The target is the crossover junction endodeoxyribonuclease RusA from Oceanospirillales, a member of an enzyme family that resolves Holliday junctions in DNA. The site lies mainly along its beta strands and an adjoining loop, and the binder is a nanobody.

Target sequence: MIEFSIPFPPSVNNITAVAKGRKIMSKRGRQFKKDAVAAIKPQYRGPVQTGRLALRLTLYPPCRRKRDIDNYSKGVLDAITAANVWADDELVDDIRVIRGPVVKGGACFVEISKFEGMS

Starting nanobody: EVQLVESGGGLVQPGGSLRLSCAASGFISHNYAMAWYRQAPGKGRELVAGILGRNTISYADSVKGRFTISRDNAKNTLYLQMNSLRPEDTAVYYCAAIRIDWERGRWIEHWGQGTLVTVSS

Computed backbone of the complex, before any changes:
């Protein structure tokens, strides 16, 4: 079981911007990725995972504003990949996302385990 | 089974300090959020400080800069160092351990019985 906490991610709509007719990573997206990688590194120093994986995300939102929880995983997967926790986010076969209580400043707790498959 | 026992409450003058302890029995994994809550008479229970995993710490605005939450995993103990205490900090302080039960899709909460902190001149 791999476990760590990271900052609350931006929504998928806020991790990209349009420049010169192309999608690029937004300033918010770049800052989150940088901060999340910096948070992950001291919490995980194990090998790069290459097997099938299950991912569990607990979102602790910073306030009670309405949020669609399916919009908040993309930035997290990108940050985990950038931190070299796993080889590729394609390895994730099972993802669950749950909304937790409001926490001042927000947070996200990440749990990664081997995916045992579906029978 | 997880049980939480708070200690360190008492009577203190404004400007004083107290250190609360919360001893946990049973296994507390890193996916437990550990927190201190408080409840003043006639008010709801409010979050004071929380710690998630190793290094994600949050404080209520009213205590930021005065209170410090910490966790000693070897002793299975959560602490709250309370400095510069004010009369409005008077409350029963509760330790909580909270995690998601992924199999049932529900929150598991463990609460202590509370320890009284009285700040009065």

Every structure and binding effect described here is computed, not measured. Numbering runs sequentially along each chain and follows no antibody scheme.

## Mutant 1: H30L

The binder's His30, in CDR1, only grazes the target's Glu3 and Phe109. Replacing it with leucine is predicted to improve binding, and this mutant becomes the running best.

Leu30 packs against Phe109, probably offering the ring a better nonpolar partner. Elsewhere, binder Ile98 gains contact with target Pro101, while binder Ser58 loses its hydrogen bond to the backbone of target Lys104.

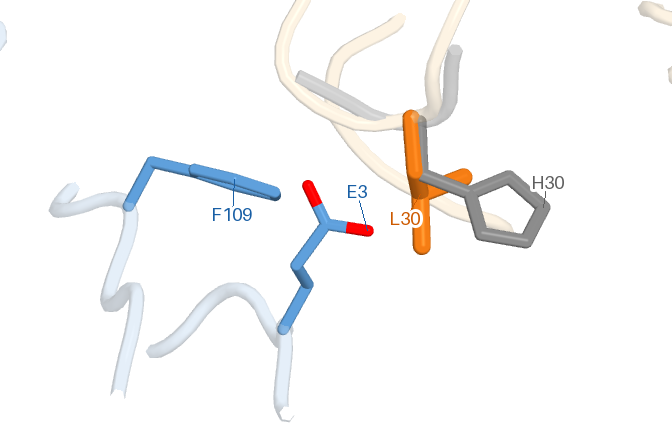
H30L beside target Glu3 and Phe109, with the old side chain in gray, the new one in orange and target residues in blue. Throughout, dashed lines are the polar contacts of just the one model drawn; the text counts only contacts that most of the models share.

## Mutant 2: N31R and W107V

In CDR1, Asn31 rests on target Phe109 and hydrogen-bonds to Glu111. In CDR3, Trp107 covers target Thr58, Ile98, Gly100 and Pro101. Substituting both brings a large predicted loss, so neither change is kept.

No reliable pose emerges, which leaves the new contacts unknown. Either substitution, or both, could be responsible.

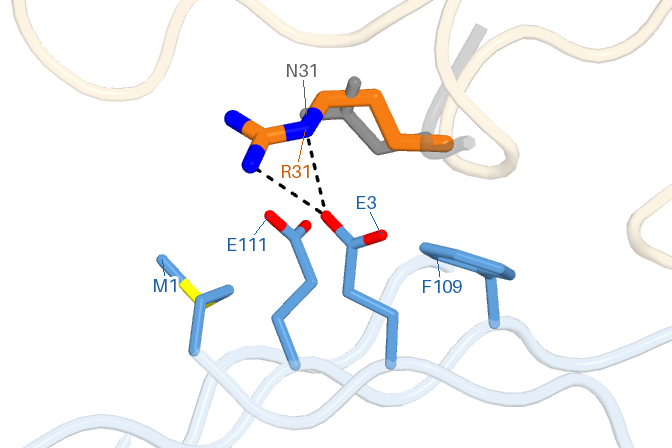
N31R with target Met1, Glu3, Phe109 and Glu111.

## Mutant 3: L30S

Serine replaces the CDR1 leucine that lies against target Phe109. The mutant underperforms the running best in silico, and Leu30 stays.

Ser30 hydrogen-bonds to target Glu3 but gives up Phe109, and the two secondary changes of mutant 1 reverse. In this setting, the new polar contact apparently does not repay the lost packing.

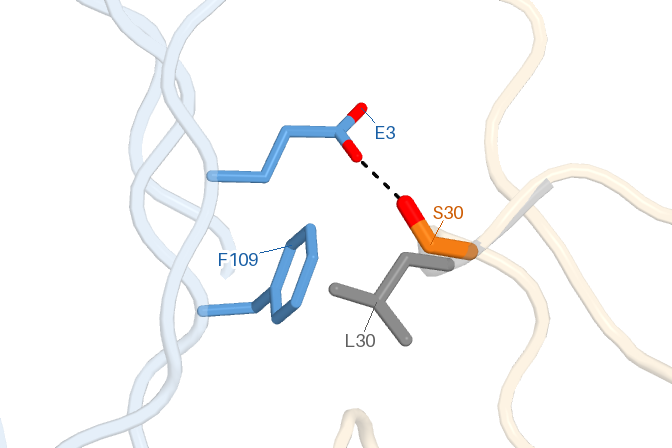
L30S with target Glu3 and Phe109.

## Mutant 4: I100Y

Ile100 in CDR3 packs against the target's Ile98, a strand residue. Tyrosine here is expected to enhance affinity and is carried forward.

Tyr100 touches the same partner, so the contacts alone do not explain the gain. Its broad ring may cover the isoleucine more fully.

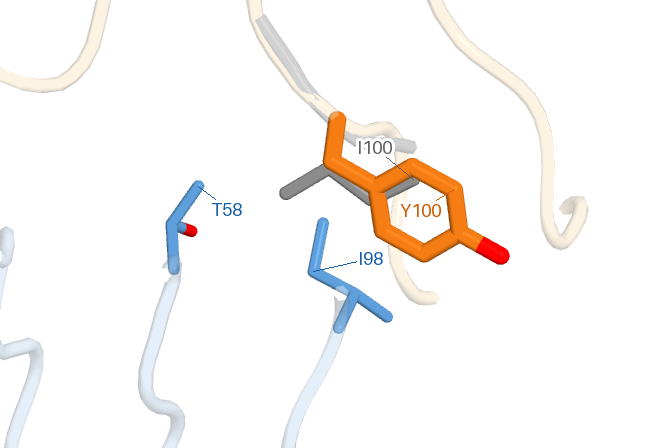
I100Y with target Thr58 and Ile98.

## Mutant 5: L52I

Leu52 in CDR2 sits against target Ser5, Tyr60 and Phe109. With its isomer isoleucine, the nanobody is predicted to bind more tightly and becomes the running best.

Ile52 keeps Tyr60 and Phe109, adds target Val103 and Ala107, and hydrogen-bonds to Ser5 through its backbone. Branching closer to the main chain seems to fit this largely hydrophobic patch better, with no increase in size.

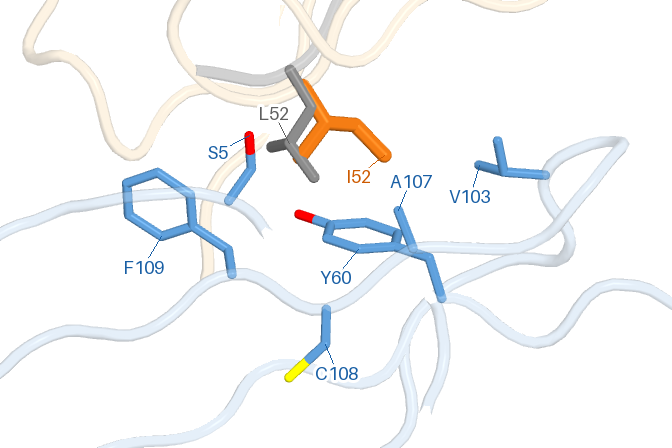
L52I with target Ser5, Tyr60, Val103, Ala107, Cys108 and Phe109.

## Mutant 6: W107Q

Glutamine takes the place of CDR3's Trp107, which now lies over target Thr58, Gly100 and Pro101. The substitution is predicted to impair binding severely and is dropped.

Gln107 finds no stable partner. Binder Ile98 also loses target Pro101, and binder Trp102 loses target Val97. A flexible polar chain probably cannot replace a flat indole lying against a glycine and a proline, and the ring may also steady the rest of CDR3.

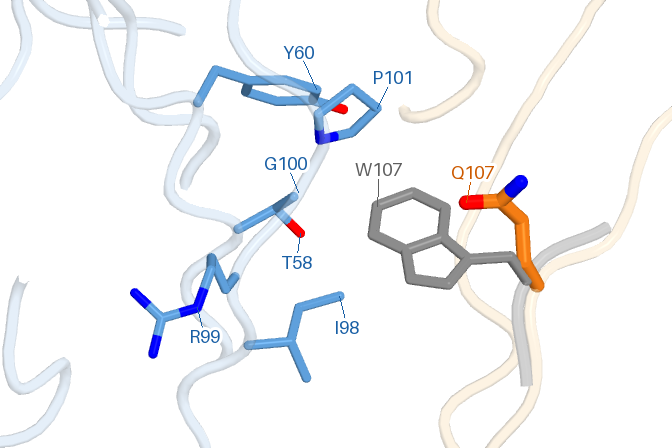
W107Q with target Thr58, Tyr60, Ile98, Arg99, Gly100 and Pro101.

## Mutant 7: T56N

Thr56 in CDR2 hydrogen-bonds to target Ser5. Asparagine leaves predicted binding essentially unchanged, and the running best keeps threonine.

Asn56 packs against target Ala107 instead. The two contacts may be of similar worth, or neither may matter much.

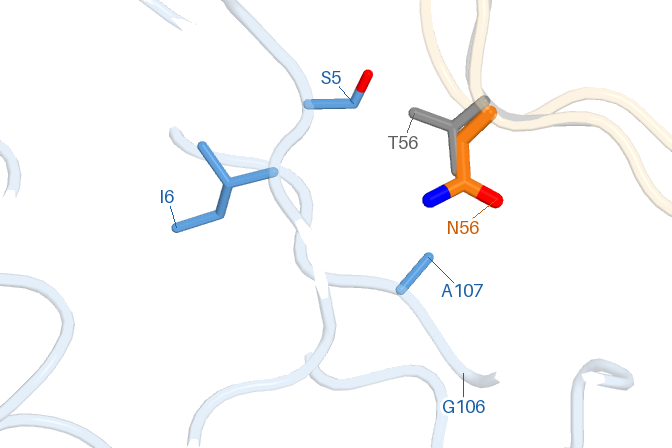
T56N with target Ser5, Ile6, Gly106 and Ala107.

## Mutant 8: W102Y and W107D

Both CDR3 tryptophans change. Trp102 packs against target Arg56, Leu57, Arg96, Val97 and Ile98, hydrogen-bonds to Glu111, and bonds to Arg96 through its backbone. Trp107 covers target Thr58, Gly100 and Pro101. The pair is expected to reduce affinity sharply and is not retained.

The pose shifts, and Tyr102 holds no lasting contact. Asp107 forms a salt bridge with target Arg64, touches Pro101 and hydrogen-bonds to the Val102 backbone. Other contacts appear, including a salt bridge from binder Arg54 to target Glu3, but binder Asn31 loses both its partners. New polar bonds seem a poor exchange for two large rings, although the share due to W102Y cannot be separated.

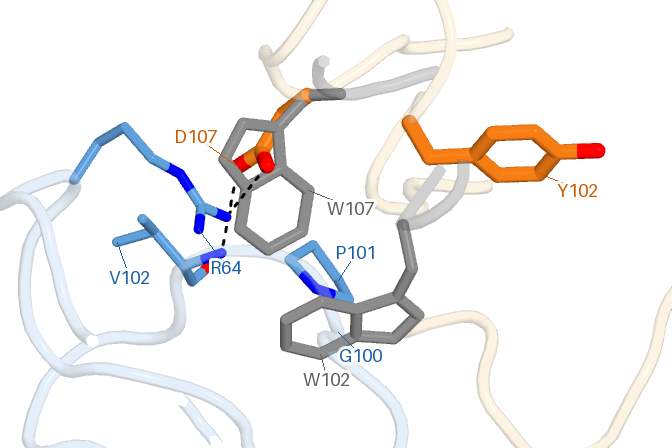
W102Y and W107D, with the old binder laid onto the new pose, near target Arg64, Gly100, Pro101 and Val102.

## Mutant 9: Y59E

Tyr59 in CDR2 only brushes target Lys104. With glutamate, the mutant performs about as well as the running best in silico, and tyrosine stays.

Despite its opposite charge, Glu59 also makes only marginal contact with the lysine, so proximity does not guarantee a salt bridge. Binder Ser58 regains its bond to the Lys104 backbone without evident benefit.

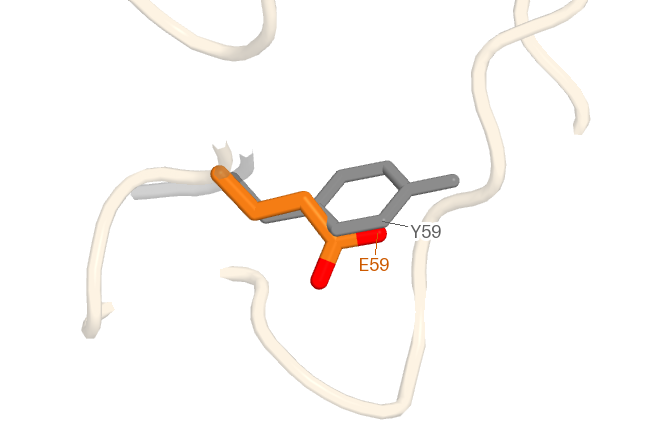
Y59E, with no target residue near enough to draw.

## Mutant 10: L30F and Y100Q

Leu30 in CDR1 now packs against target Glu3 and Phe109, and Tyr100 in CDR3 against target Ile98. The double mutant is predicted to bind much more weakly, so the running best stands.

Phe30 hardly reaches either of leucine's partners, while Gln100 still meets target Ile98. Binder Trp107 gains that isoleucine too, and binder Trp102 loses target Val97. A poorly fitting ring at 30 or a less hydrophobic surface at 100 could each contribute.

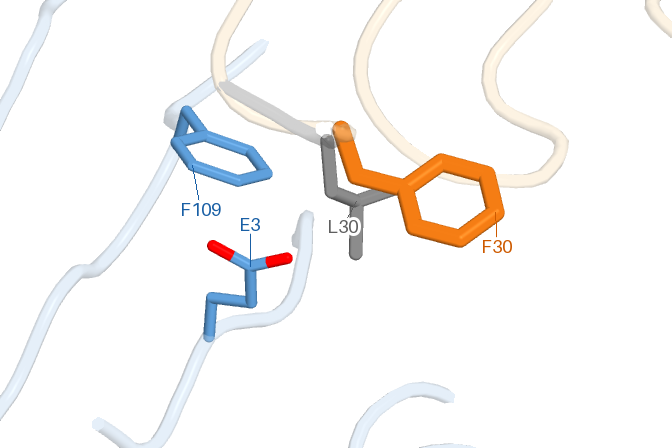
L30F with target Glu3 and Phe109.

## Mutant 11: T56I

Isoleucine removes the hydroxyl of Thr56, the CDR2 residue that hydrogen-bonds to target Ser5. There is no clear predicted gain or loss, and threonine remains.

Ile56 packs against target Ser5, Ile6 and Ala107, while binder Asn55 picks up a hydrogen bond to Ser5. As in mutant 7, the position appears to accept different chemistry without rewarding it.

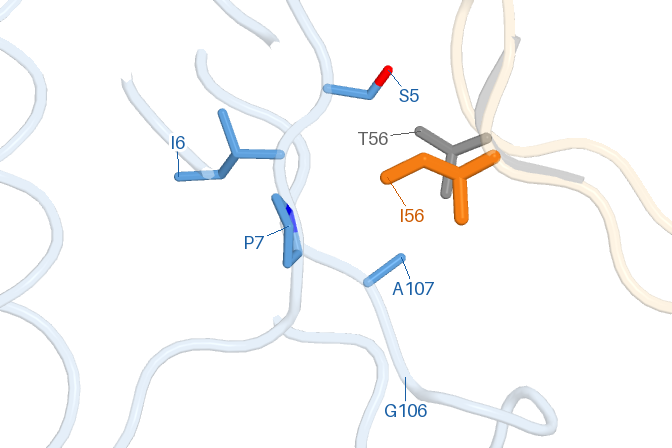
T56I with target Ser5, Ile6, Pro7, Gly106 and Ala107.

## Mutant 12: L30N and A33L

Both substitutions fall in CDR1, where Leu30 contacts target Glu3 and Phe109 and Ala33 touches target Tyr60. This mutant outperforms the running best in silico, and both are carried forward.

Asn30 hydrogen-bonds to Glu3, and Leu33 spans target Tyr60 and Pro101, although binder Ile98 loses that proline. In the binder's framework, Leu47 gains packing with target Val103 and Asp61 with target Lys104, and in CDR2 the Ser58 hydrogen bond returns. Since serine at 30 makes a similar trade and underperforms, the larger side chain at 33 is a plausible source of the gain. Neither substitution is tested alone, however, so the credit stays with the pair.

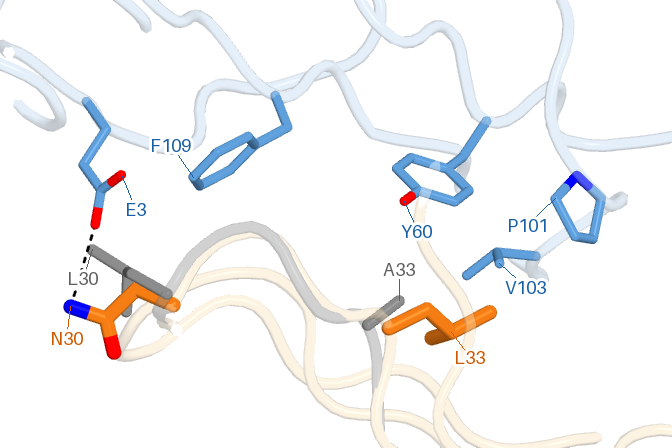
L30N and A33L with target Glu3, Tyr60, Pro101, Val103 and Phe109.

## Mutant 13: W107L

In the running best, Trp107 of CDR3 rests on target Ile98, Gly100 and Pro101. Leucine gives a predicted loss, and tryptophan is retained.

Leu107 has no persistent contact with the target. Binder Trp102 loses target Val97, while binder Leu33 and Ile98 gain target Val103 and Pro101, respectively. Hydrophobicity alone seems insufficient at 107, where the indole's reach and flat face probably matter.

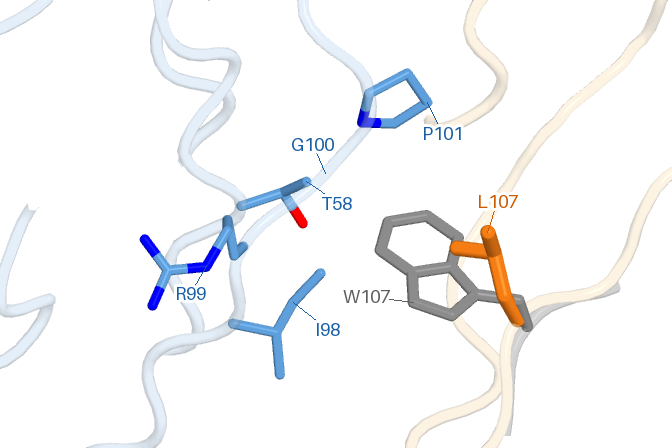
W107L with target Thr58, Ile98, Arg99, Gly100 and Pro101.

## Mutant 14: L33F

Leu33 in CDR1 lies against target Tyr60 and Pro101. Expected affinity is about the same with phenylalanine, so leucine stays.

Phe33 keeps both partners and adds target Val103. Binder Ile52 regains target Ala107, but binder Trp107 loses Pro101, and these changes may cancel out.

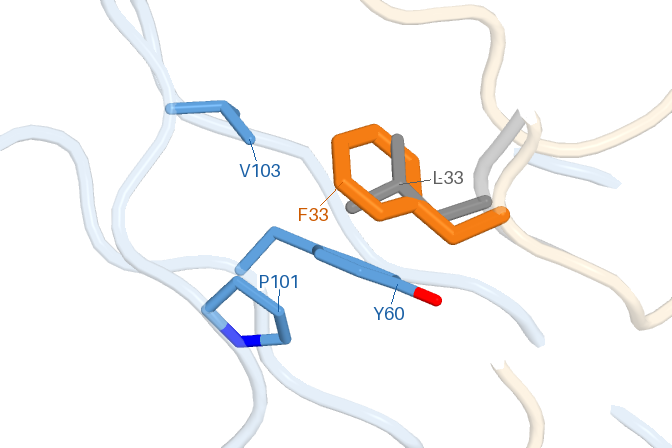
L33F with target Tyr60, Pro101 and Val103.

## Mutant 15: N31L

Asn31 in CDR1 packs against target Phe109 and hydrogen-bonds to Glu111. The similarly sized leucine makes little difference to predicted binding and is not adopted.

Leu31 packs against target Glu3, Phe109 and Glu111. The hydrogen bond at 31 is gone, as is the one from binder Asn30 to Glu3, so broader packing may be offsetting lost polar contacts.

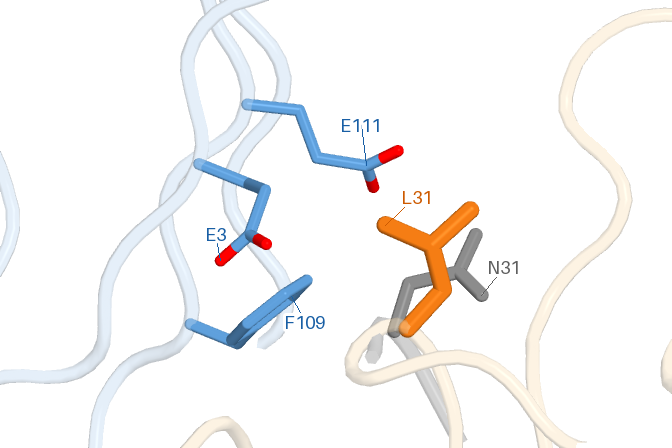
N31L with target Glu3, Phe109 and Glu111.

## Mutant 16: Y59Q

Glutamine replaces CDR2's Tyr59, which is just within reach of target Lys104. The mutant is roughly level with the running best in silico, and tyrosine is kept.

Gln59 only skims the lysine too. Together with mutant 9, this suggests that the side chain at 59 contributes little to the interface.

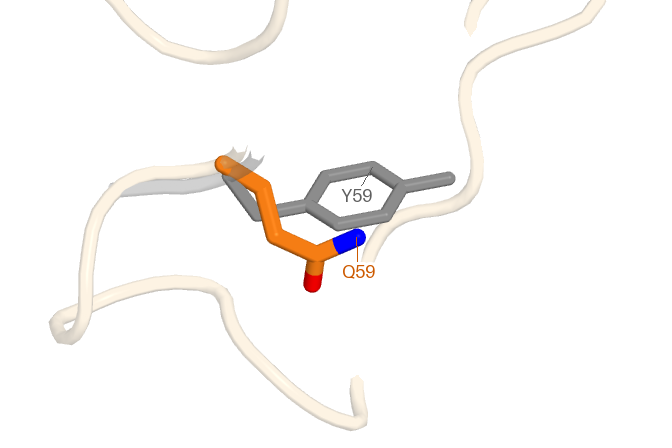
Y59Q, with no target residue close enough to show.

## The overall best

Mutant 12 is the overall best. It differs from the start by H30N, A33L, L52I and I100Y, is predicted to bind much more tightly, and has a confidently modelled interface.

Final nanobody: EVQLVESGGGLVQPGGSLRLSCAASGFISNNYLMAWYRQAPGKGRELVAGIIGRNTISYADSVKGRFTISRDNAKNTLYLQMNSLRPEDTAVYYCAAIRYDWERGRWIEHWGQGTLVTVSS

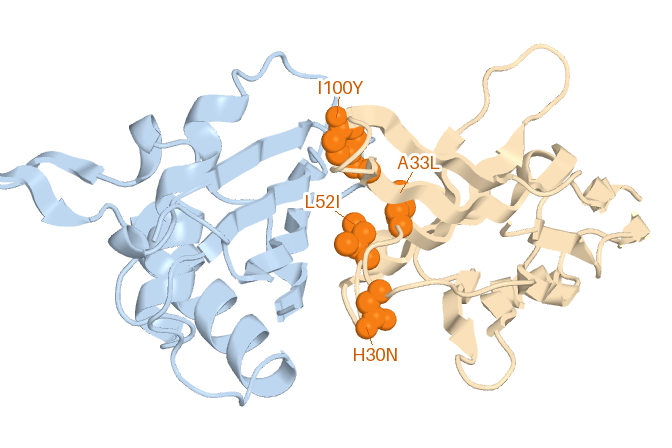
The whole final complex, with the target in pale blue, the binder in pale orange and side chains that differ from the start as orange spheres.

## What this target wants from a binder

The predictions favor large aromatic side chains in CDR3. The clearest case is Trp107, over target Ile98, Gly100 and Pro101. Trp102 packs against the strands around target Arg56 and Arg96 and bonds to Glu111, so it looks central, though it is never changed alone. At binder position 100, tyrosine is preferred to isoleucine.

Around target Tyr60, Pro101 and Val103, the predictions favor well-fitted hydrophobic residues: isoleucine at binder position 52, and leucine or phenylalanine at 33. Position 30 is less settled, since leucine beats histidine and serine, while asparagine is favored in combination with Leu33.

Polar contacts to target Glu3, Ser5, Lys104 and Glu111 complete the modelled interface, including a salt bridge from binder Asp61 to Lys104. The single substitutions tried at binder positions 31, 56 and 59 are tolerated without predicted benefit. The predictions argue against shrinking Trp107, pairing Phe30 with Gln100, and trading broad aromatic packing for scattered hydrogen bonds and salt bridges.